# Shaping a minibinder for a Streptomyces MarR regulator

The starting design is a 75-residue helical minibinder, modelled against a MarR family winged helix-turn-helix transcriptional regulator from Streptomyces. All structures and binding effects described here are computer predictions, not laboratory measurements.

Target sequence: MEPGGLAAEWRPRFLRISQAMRRDTQGLAVTITQGAVLSLLRGGPRSVGELARAEGIRPPSMTQIINRMVELGWVARSGPAVRGSHVEITELGNKVWADVTRERVALLAERMDALSDGDRRTLRAALPVLDKLFGPPIS

Starting design: MSSSDVKYILRRIDEIDREAEKFFRGGVSEKSYRKAKRAIRRIIRKAAKYNPRFRLIKNYFLELFKFRYKRLKRQ

Co-folded model of the target and the binder:
């Protein structure tokens, strides 16, 4: 199969996956962007600029999100301003990440309950290919 | 935030988690759900007197508990 043909088949499935994930997590008190920031910070401190680039949003918008998360106690700004500010996850932030991750995994597991063992093996076999396409998984 | 404030916050969160887990391990009913929700609200209210940050994060705890309950009922 040509790569362009596979990409054309993939695109509508990715849109469906995105839609389903948003619908399934409707009602969680952590926004998608807040969750993504917590996940990125699990890998260590990041600047607001780094977080903004990773999320594809402008730095002033990310600054507003980070300020809210500091207020909630989920993240903290590090060090004196003279060293440049960067953001790190707090112990409370790690708990929030774990809670949300557990619920997201449980919802996906519920969807997978309808699959055959063969289907599950197919999905498992696809995981290394996804890593090649998009890079290593985000925690 | 001081070291003692962090310890206080984490201890109250552990209390909330214990109430939630007690509910999910027990017989799940609308009556027991309301009882557990009231217990969690009491912990939050007491914690907010000590540390007002708990008012800011109240929705997180209650919405997560509600979300988990709703998911269980769908099964």
């Amino acid at each position: 199969m040509e790569p362009g043909g596979l990409a054309a088949e993939w695109r509508p499935r990715f849109l469906r996956i995105s839609q389903a994930m948003r619908r399934d997590t409707q009602g969680l008190a952590v926004t998608i962007t807040q969750g993504a920031v917590l996940s990125l910070l699990r890998g260590g401190p990041r600047s607001v600029g780094e977080l903004a680039r990773a999320e594809g949003i402008r730095p002033p918008s990310m600054t507003q999100i980070i300020n809210r998360m500091v207020e909630l106690g989920w993240v903290a700004r590090s060090g004196p301003a003279v060293r440049g500010s960067h953001v790190e996850i707090t112990e409370l932030g790690n708990k929030v990440w774990a809670d949300v991750t557990r619920e997201r995994v449980a919802l996906l597991a519920e969807r997978m309950d309808a699959l055959s063992d063969g289907d599950r093996r197919t999905l498992r076999a696809a995981l290394p290919v996804l890593d090649k396409l998009f890079g290593p998984p985000i925690s | 935030m001081s070291s003692s404030d962090v310890k206080y916050i984490l201890r109250r969160i552990d209390e909330i988690d214990r109430e939630a887990e007690k509910f999910f391990r027990g017989g799940v009913s609308e009556k027991s759900y309301r009882k557990a929700k009231r217990a969690i609200r009491r912990i939050i209210r007491k914690a907010a007197k000590y540390n007002p940050r708990f008012r800011l994060i109240k929705n997180y705890f209650l919405e997560l508990f509600k979300f988990r309950y709703k998911r269980l009922k769908r099964q």

The binder lays helix 3 along the target. Near one end, its I57 rests against target L72. In the middle, its Y60 hydrogen-bonds to target D99. Farther along, its F67 meets target L28 and L107, and its R71 forms salt bridges with target E103 and E110. From helix 1, binder L10 touches target E91, while I13 and D17 meet target K95.

## 1. What do L10Y and D17N do?

They bring a large predicted loss, and the variant cannot be placed reliably on the target. In helix 1, a bulkier ring replaces the leucine beside target E91, and neutral asparagine removes the charge that paired with target K95. Either could be responsible. The starting design remains the working design.

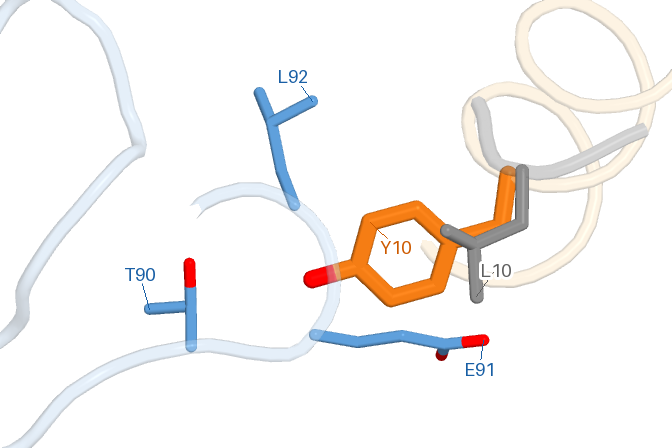
L10Y near target T90, E91 and L92, with the old side chain gray, the new one orange and target residues blue. Throughout, dashed lines are the polar contacts of just the one model drawn; the text goes by what most predictions agree on, which may be fewer bonds.

## 2. How do I13L, I57N and N59E fare?

The variant ranks higher and becomes the working design. Binder I57 only leaned against target L72, whereas N57 hydrogen-bonds to that residue's backbone and to target W74. Binder L13 keeps target K95 and adds a nonpolar contact with L92, while E59 finds no lasting partner. The new hydrogen bonds and packing both plausibly help.

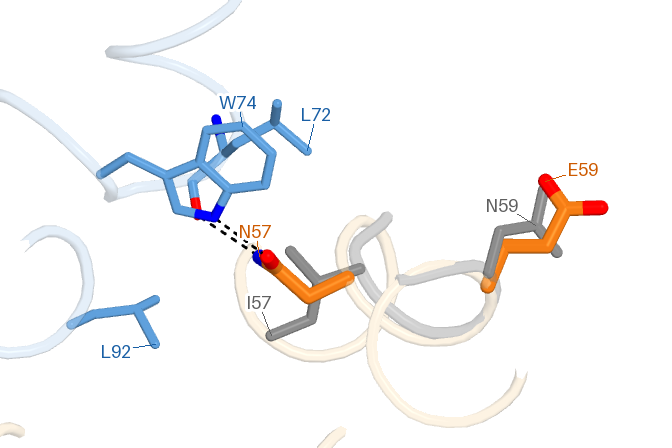
I57N and N59E, with target L72, W74 and L92.

## 3. What follows from L56F and N57S?

Predicted affinity is lower. Binder F56 spreads from target E71 onto L72, but the shorter S57 keeps only the backbone hydrogen bond and loses target W74. Binder R53 also lets go of target E71 and L72. The added ring apparently cannot offset these losses.

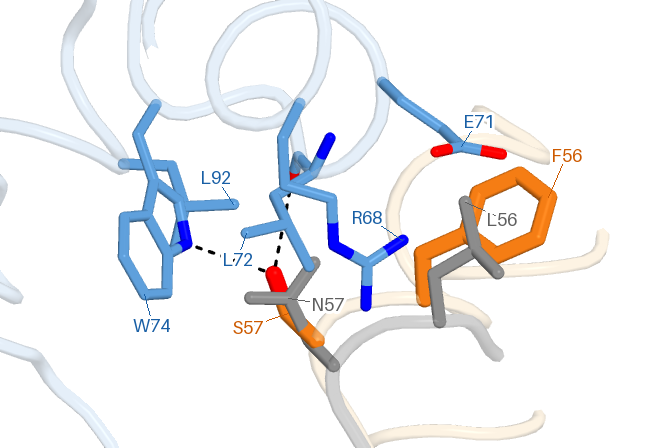
N57S and L56F, with target E71, L72 and W74.

## 4. Where do D17E and L64Y leave the design?

It ranks about the same, so neither is kept. On helix 3, Y64 retains the leucine's contact with target D99, reaches L28 and hydrogen-bonds to E103. In helix 1, E17 loses the salt bridge to target K95 despite keeping its charge. These effects may cancel.

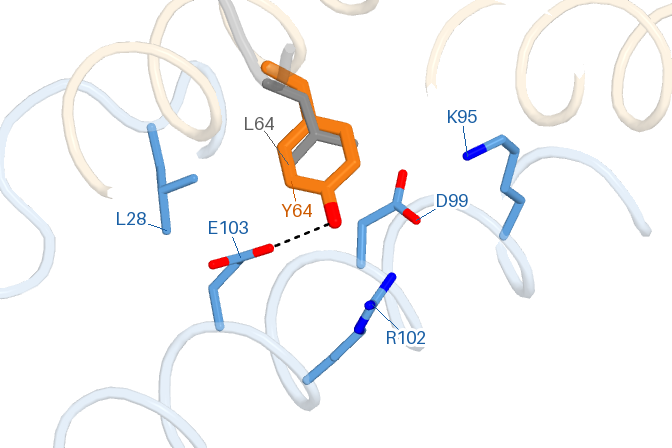
L64Y, with target L28, D99 and E103.

## 5. What happens with F61Y, L64F and R71E?

The variant ranks far lower, with no dependable binding position. R71E puts a negative charge where arginine paired with target E103 and E110, so repulsion is a likely cause. The other helix 3 substitutions, adding a hydroxyl near target L92 and a ring near D99, could contribute.

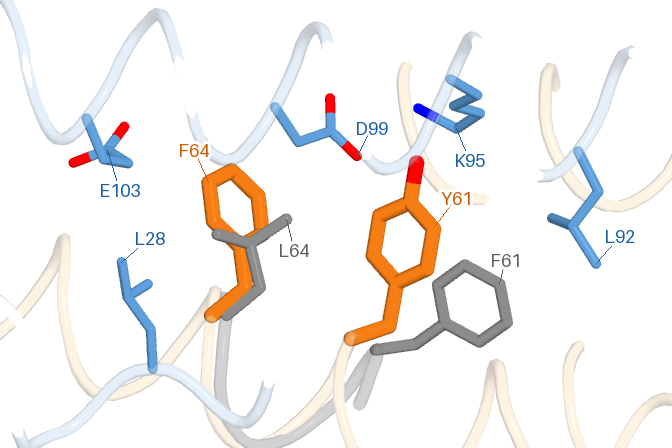
L64F and F61Y overlaid on the earlier design's pose, with target L92, D99 and E103.

## 6. How do V6S and N57T compare?

The result is a predicted loss. Binder T57 still hydrogen-bonds to target W74 but no longer to the L72 backbone, the reverse of serine. Binder position 6 only grazes target E91 either way, so the likelier explanation is that a short hydroxyl side chain cannot span both partners.

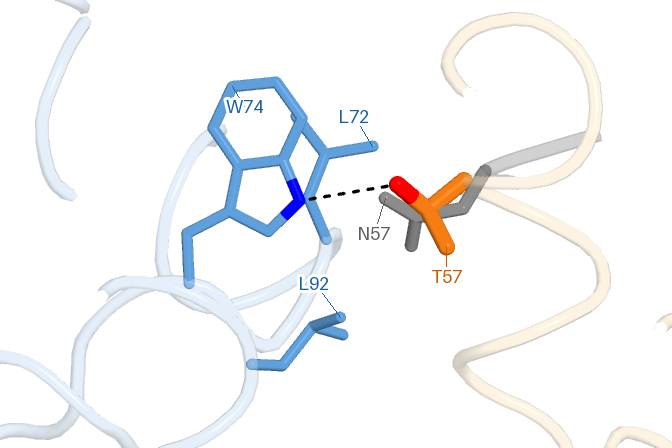
N57T, with target L72, W74 and L92.

## 7. What is the effect of L10S and Y60N?

Predicted affinity is much lower. Binder N60 keeps target A29 and W74, but loses the tyrosine's contacts with V30 and V96 and its hydrogen bond to D99. Binder S10 trades packing against target E91 for a hydrogen bond. Both side chains shrink, probably leaving the interface less well filled.

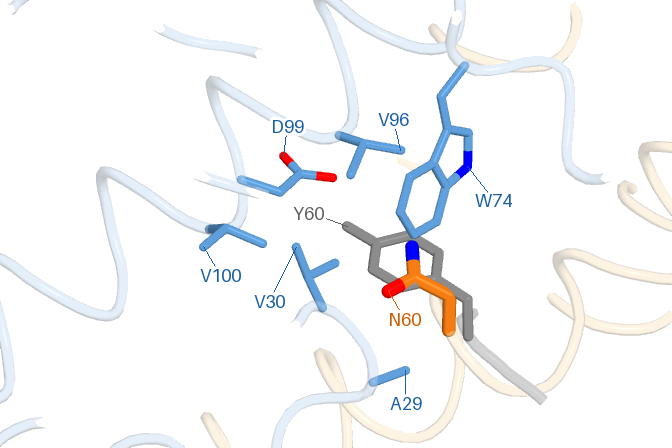
Y60N, with target A29, V30, W74, V96 and D99.

## 8. What do R53K and Y60H bring?

They give a large predicted gain, and this variant becomes the working design. Binder H60 touches fewer target residues than tyrosine did, but keeps V96 and the hydrogen bond to D99, against which it now also packs. Binder K53 gives up arginine's hydrogen bond to the target E71 backbone. Elsewhere, binder F54 meets target L92 and E59 meets target A29. A compact polar ring may let the helix settle better, though the substitutions share the credit.

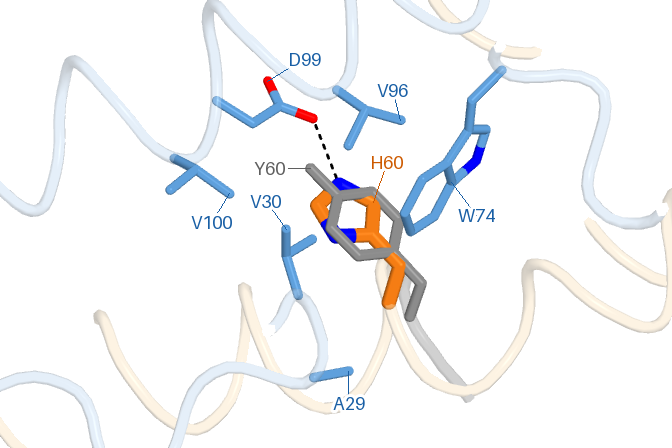
Y60H, with target A29, V30, V96 and D99.

## 9. What comes of E63H and F67Y?

This pair ranks lower. Binder position 63 touches target A29 before and after. Binder Y67 loses phenylalanine's contacts with target T25 and L107 without gaining a hydrogen bond, suggesting that the longer ring fits poorly.

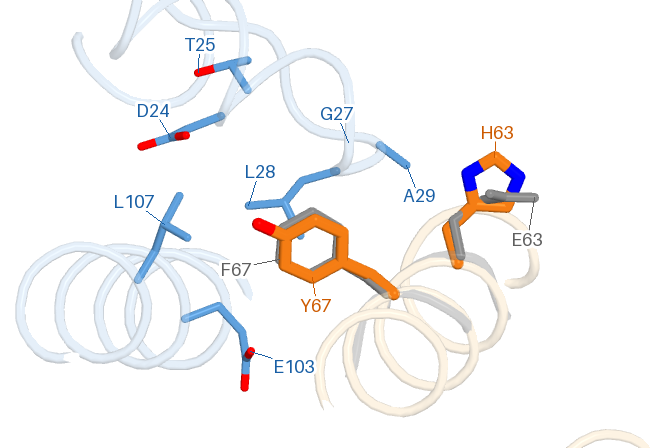
F67Y and E63H, with target T25, L28, A29 and L107.

## 10. How does the design respond to L10Y, L56M and H60K?

A large predicted loss follows, and the binder's placement becomes uncertain. Lysine could in principle pair with target D99, but lacks the ring that sat against V96. Methionine is more flexible than the leucine beside target E71. L10Y also featured in the first variant, making it a suspect, though it is never tested alone.

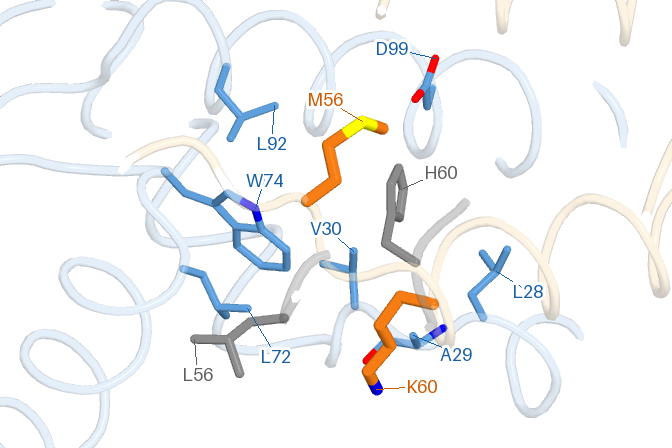
H60K and L56M overlaid on the earlier design's pose, with target V30, L72 and D99.

## 11. What changes with Y50R and F67H?

Predicted affinity is higher, and both enter the working design. Binder H67 preserves phenylalanine's packing against target L28, E103 and L107, and adds hydrogen bonds to E103 and the D24 backbone. A polar ring seems to suit this mixed patch, even though binder R68 loses its salt bridge to target E103. Position 50, in binder helix 2, stays clear of the target, so histidine is the likelier contributor.

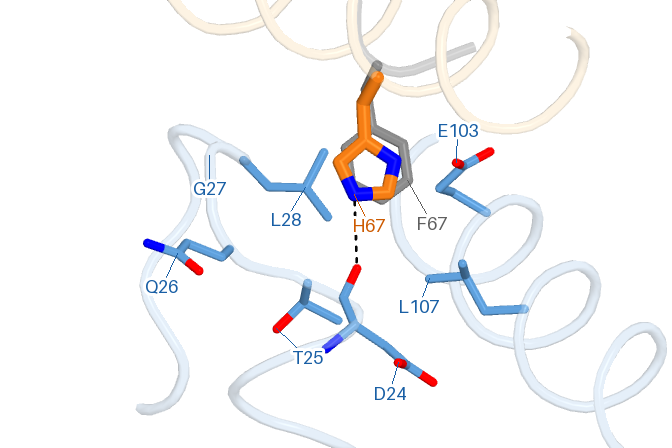
F67H, with target D24, L28, E103 and L107.

## 12. What results from V6I and E21D?

The ranking is essentially unchanged, and the working design stays. Both are conservative helix 1 substitutions, and neither position holds a lasting contact before or after. Binder R71 regains contact with target E110, to no evident benefit.

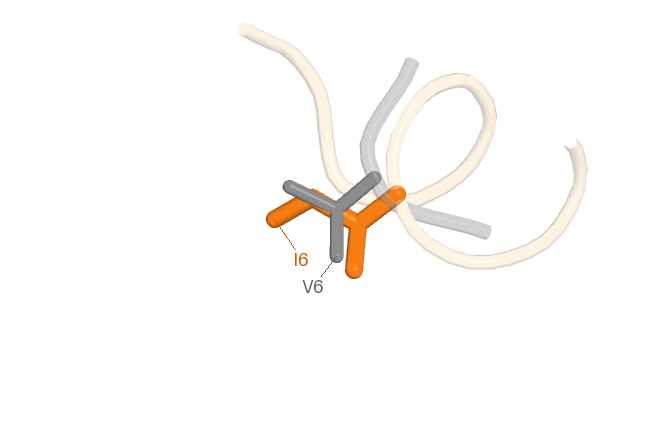
V6I, with no target residue close enough to draw.

## 13. What about V6I with A36V?

This combination ranks lower. Binder I6 brushes target E91 and L92, V36 stays off the interface, and small shifts elsewhere offer no clear explanation. Since V6I appeared harmless in the previous variant, suspicion falls on A36V, whose branched side chain may unsettle helix 2.

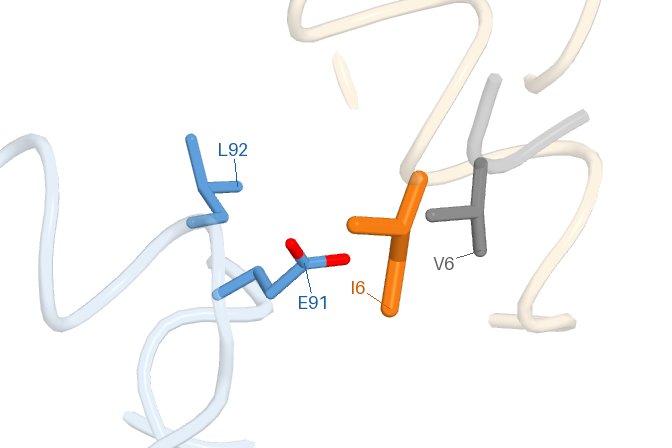
V6I, with target E91 and L92.

## 14. Where do I9F, L56E and E63K lead?

They lead to a large predicted loss. Binder E56 abandons leucine's contact with target E71, possibly because the like charges repel. Binder F9 newly reaches target L92, but F54 loses it. Binder K63 now rests against target A29, having only skimmed that loop as glutamate. The added contacts evidently do not compensate.

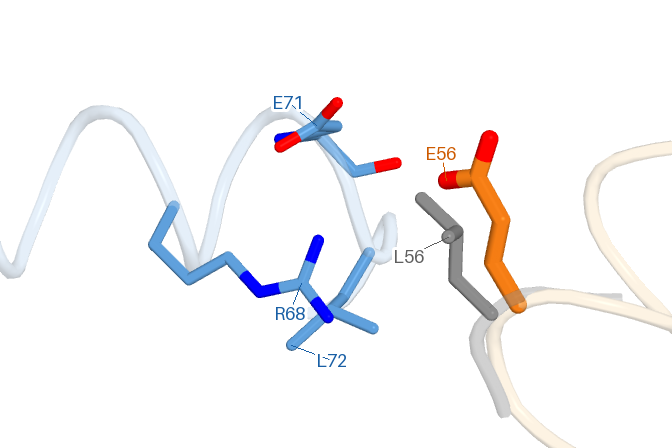
L56E, with target R68, E71 and L72.

## 15. How do N57Q and E63K turn out?

Predicted affinity is lower. Binder Q57 keeps asparagine's hydrogen bonds and extends to target L92, which binder F54 again loses. Binder K63 lies against target L28 and A29. The contacts alone do not explain the drop, although every variant replacing E63 ranks lower.

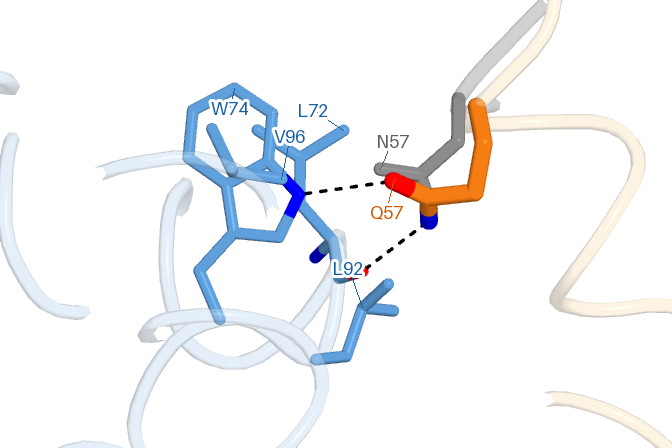
N57Q, with target L72, W74 and L92.

## 16. What do K53L and R71I do?

The variant ranks far lower. Binder L53 gains contact with target L72 and G73, and I71 touches target L107 and E110, but the salt bridge to E103 disappears. Binder L13 and F54 also lose target L92. Nonpolar contact seems a poor replacement for a positive charge beside this acidic patch.

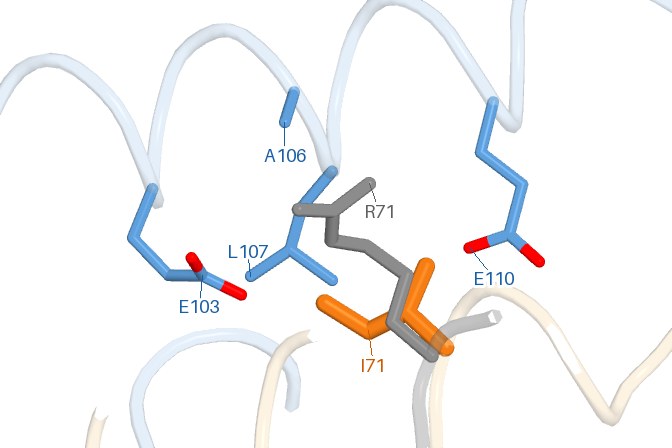
R71I, with target E103, A106, L107 and E110.

## The resulting design

The best design is variant 11, carrying I13L, Y50R, R53K, I57N, N59E, Y60H and F67H. It ranks far higher than the start, and its interface is predicted with confidence.

Final design: MSSSDVKYILRRLDEIDREAEKFFRGGVSEKSYRKAKRAIRRIIRKAAKRNPKFRLNKEHFLELFKHRYKRLKRQ

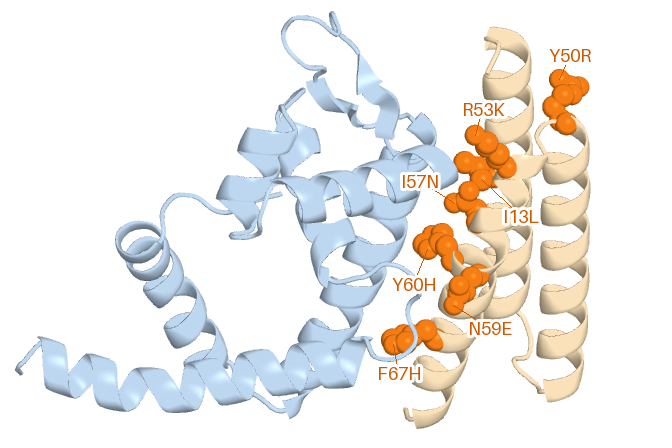
The final complex, with the target pale blue, the binder pale orange and the side chains that differ from the start as orange spheres.

## What does this target want from a binder?

The predictions favor a helix whose polar side chains both fit closely and form hydrogen bonds. Asparagine at binder position 57 links the target's L72 backbone and W74. Histidine at 60 sits against target V96 and bonds to D99, while histidine at 67 lies by target L28 and L107 and bonds to D24 and E103. Positive charge suits the end of helix 3, where binder R71 and R74 pair with target E103 and E110.

Nonpolar support comes from binder L13 and F54 at target L92, and from binder L10 and L56 at target E91 and E71, respectively. Binder D17 pairs with target K95.

The predictions disfavor removing the positive charge at binder position 71, placing an acid at 56, removing the ring at 60, using tyrosine at 67, or replacing L10, N57 or E63. Because substitutions always come in groups, each preference is an inference, and extra contacts alone are no guarantee of a predicted gain.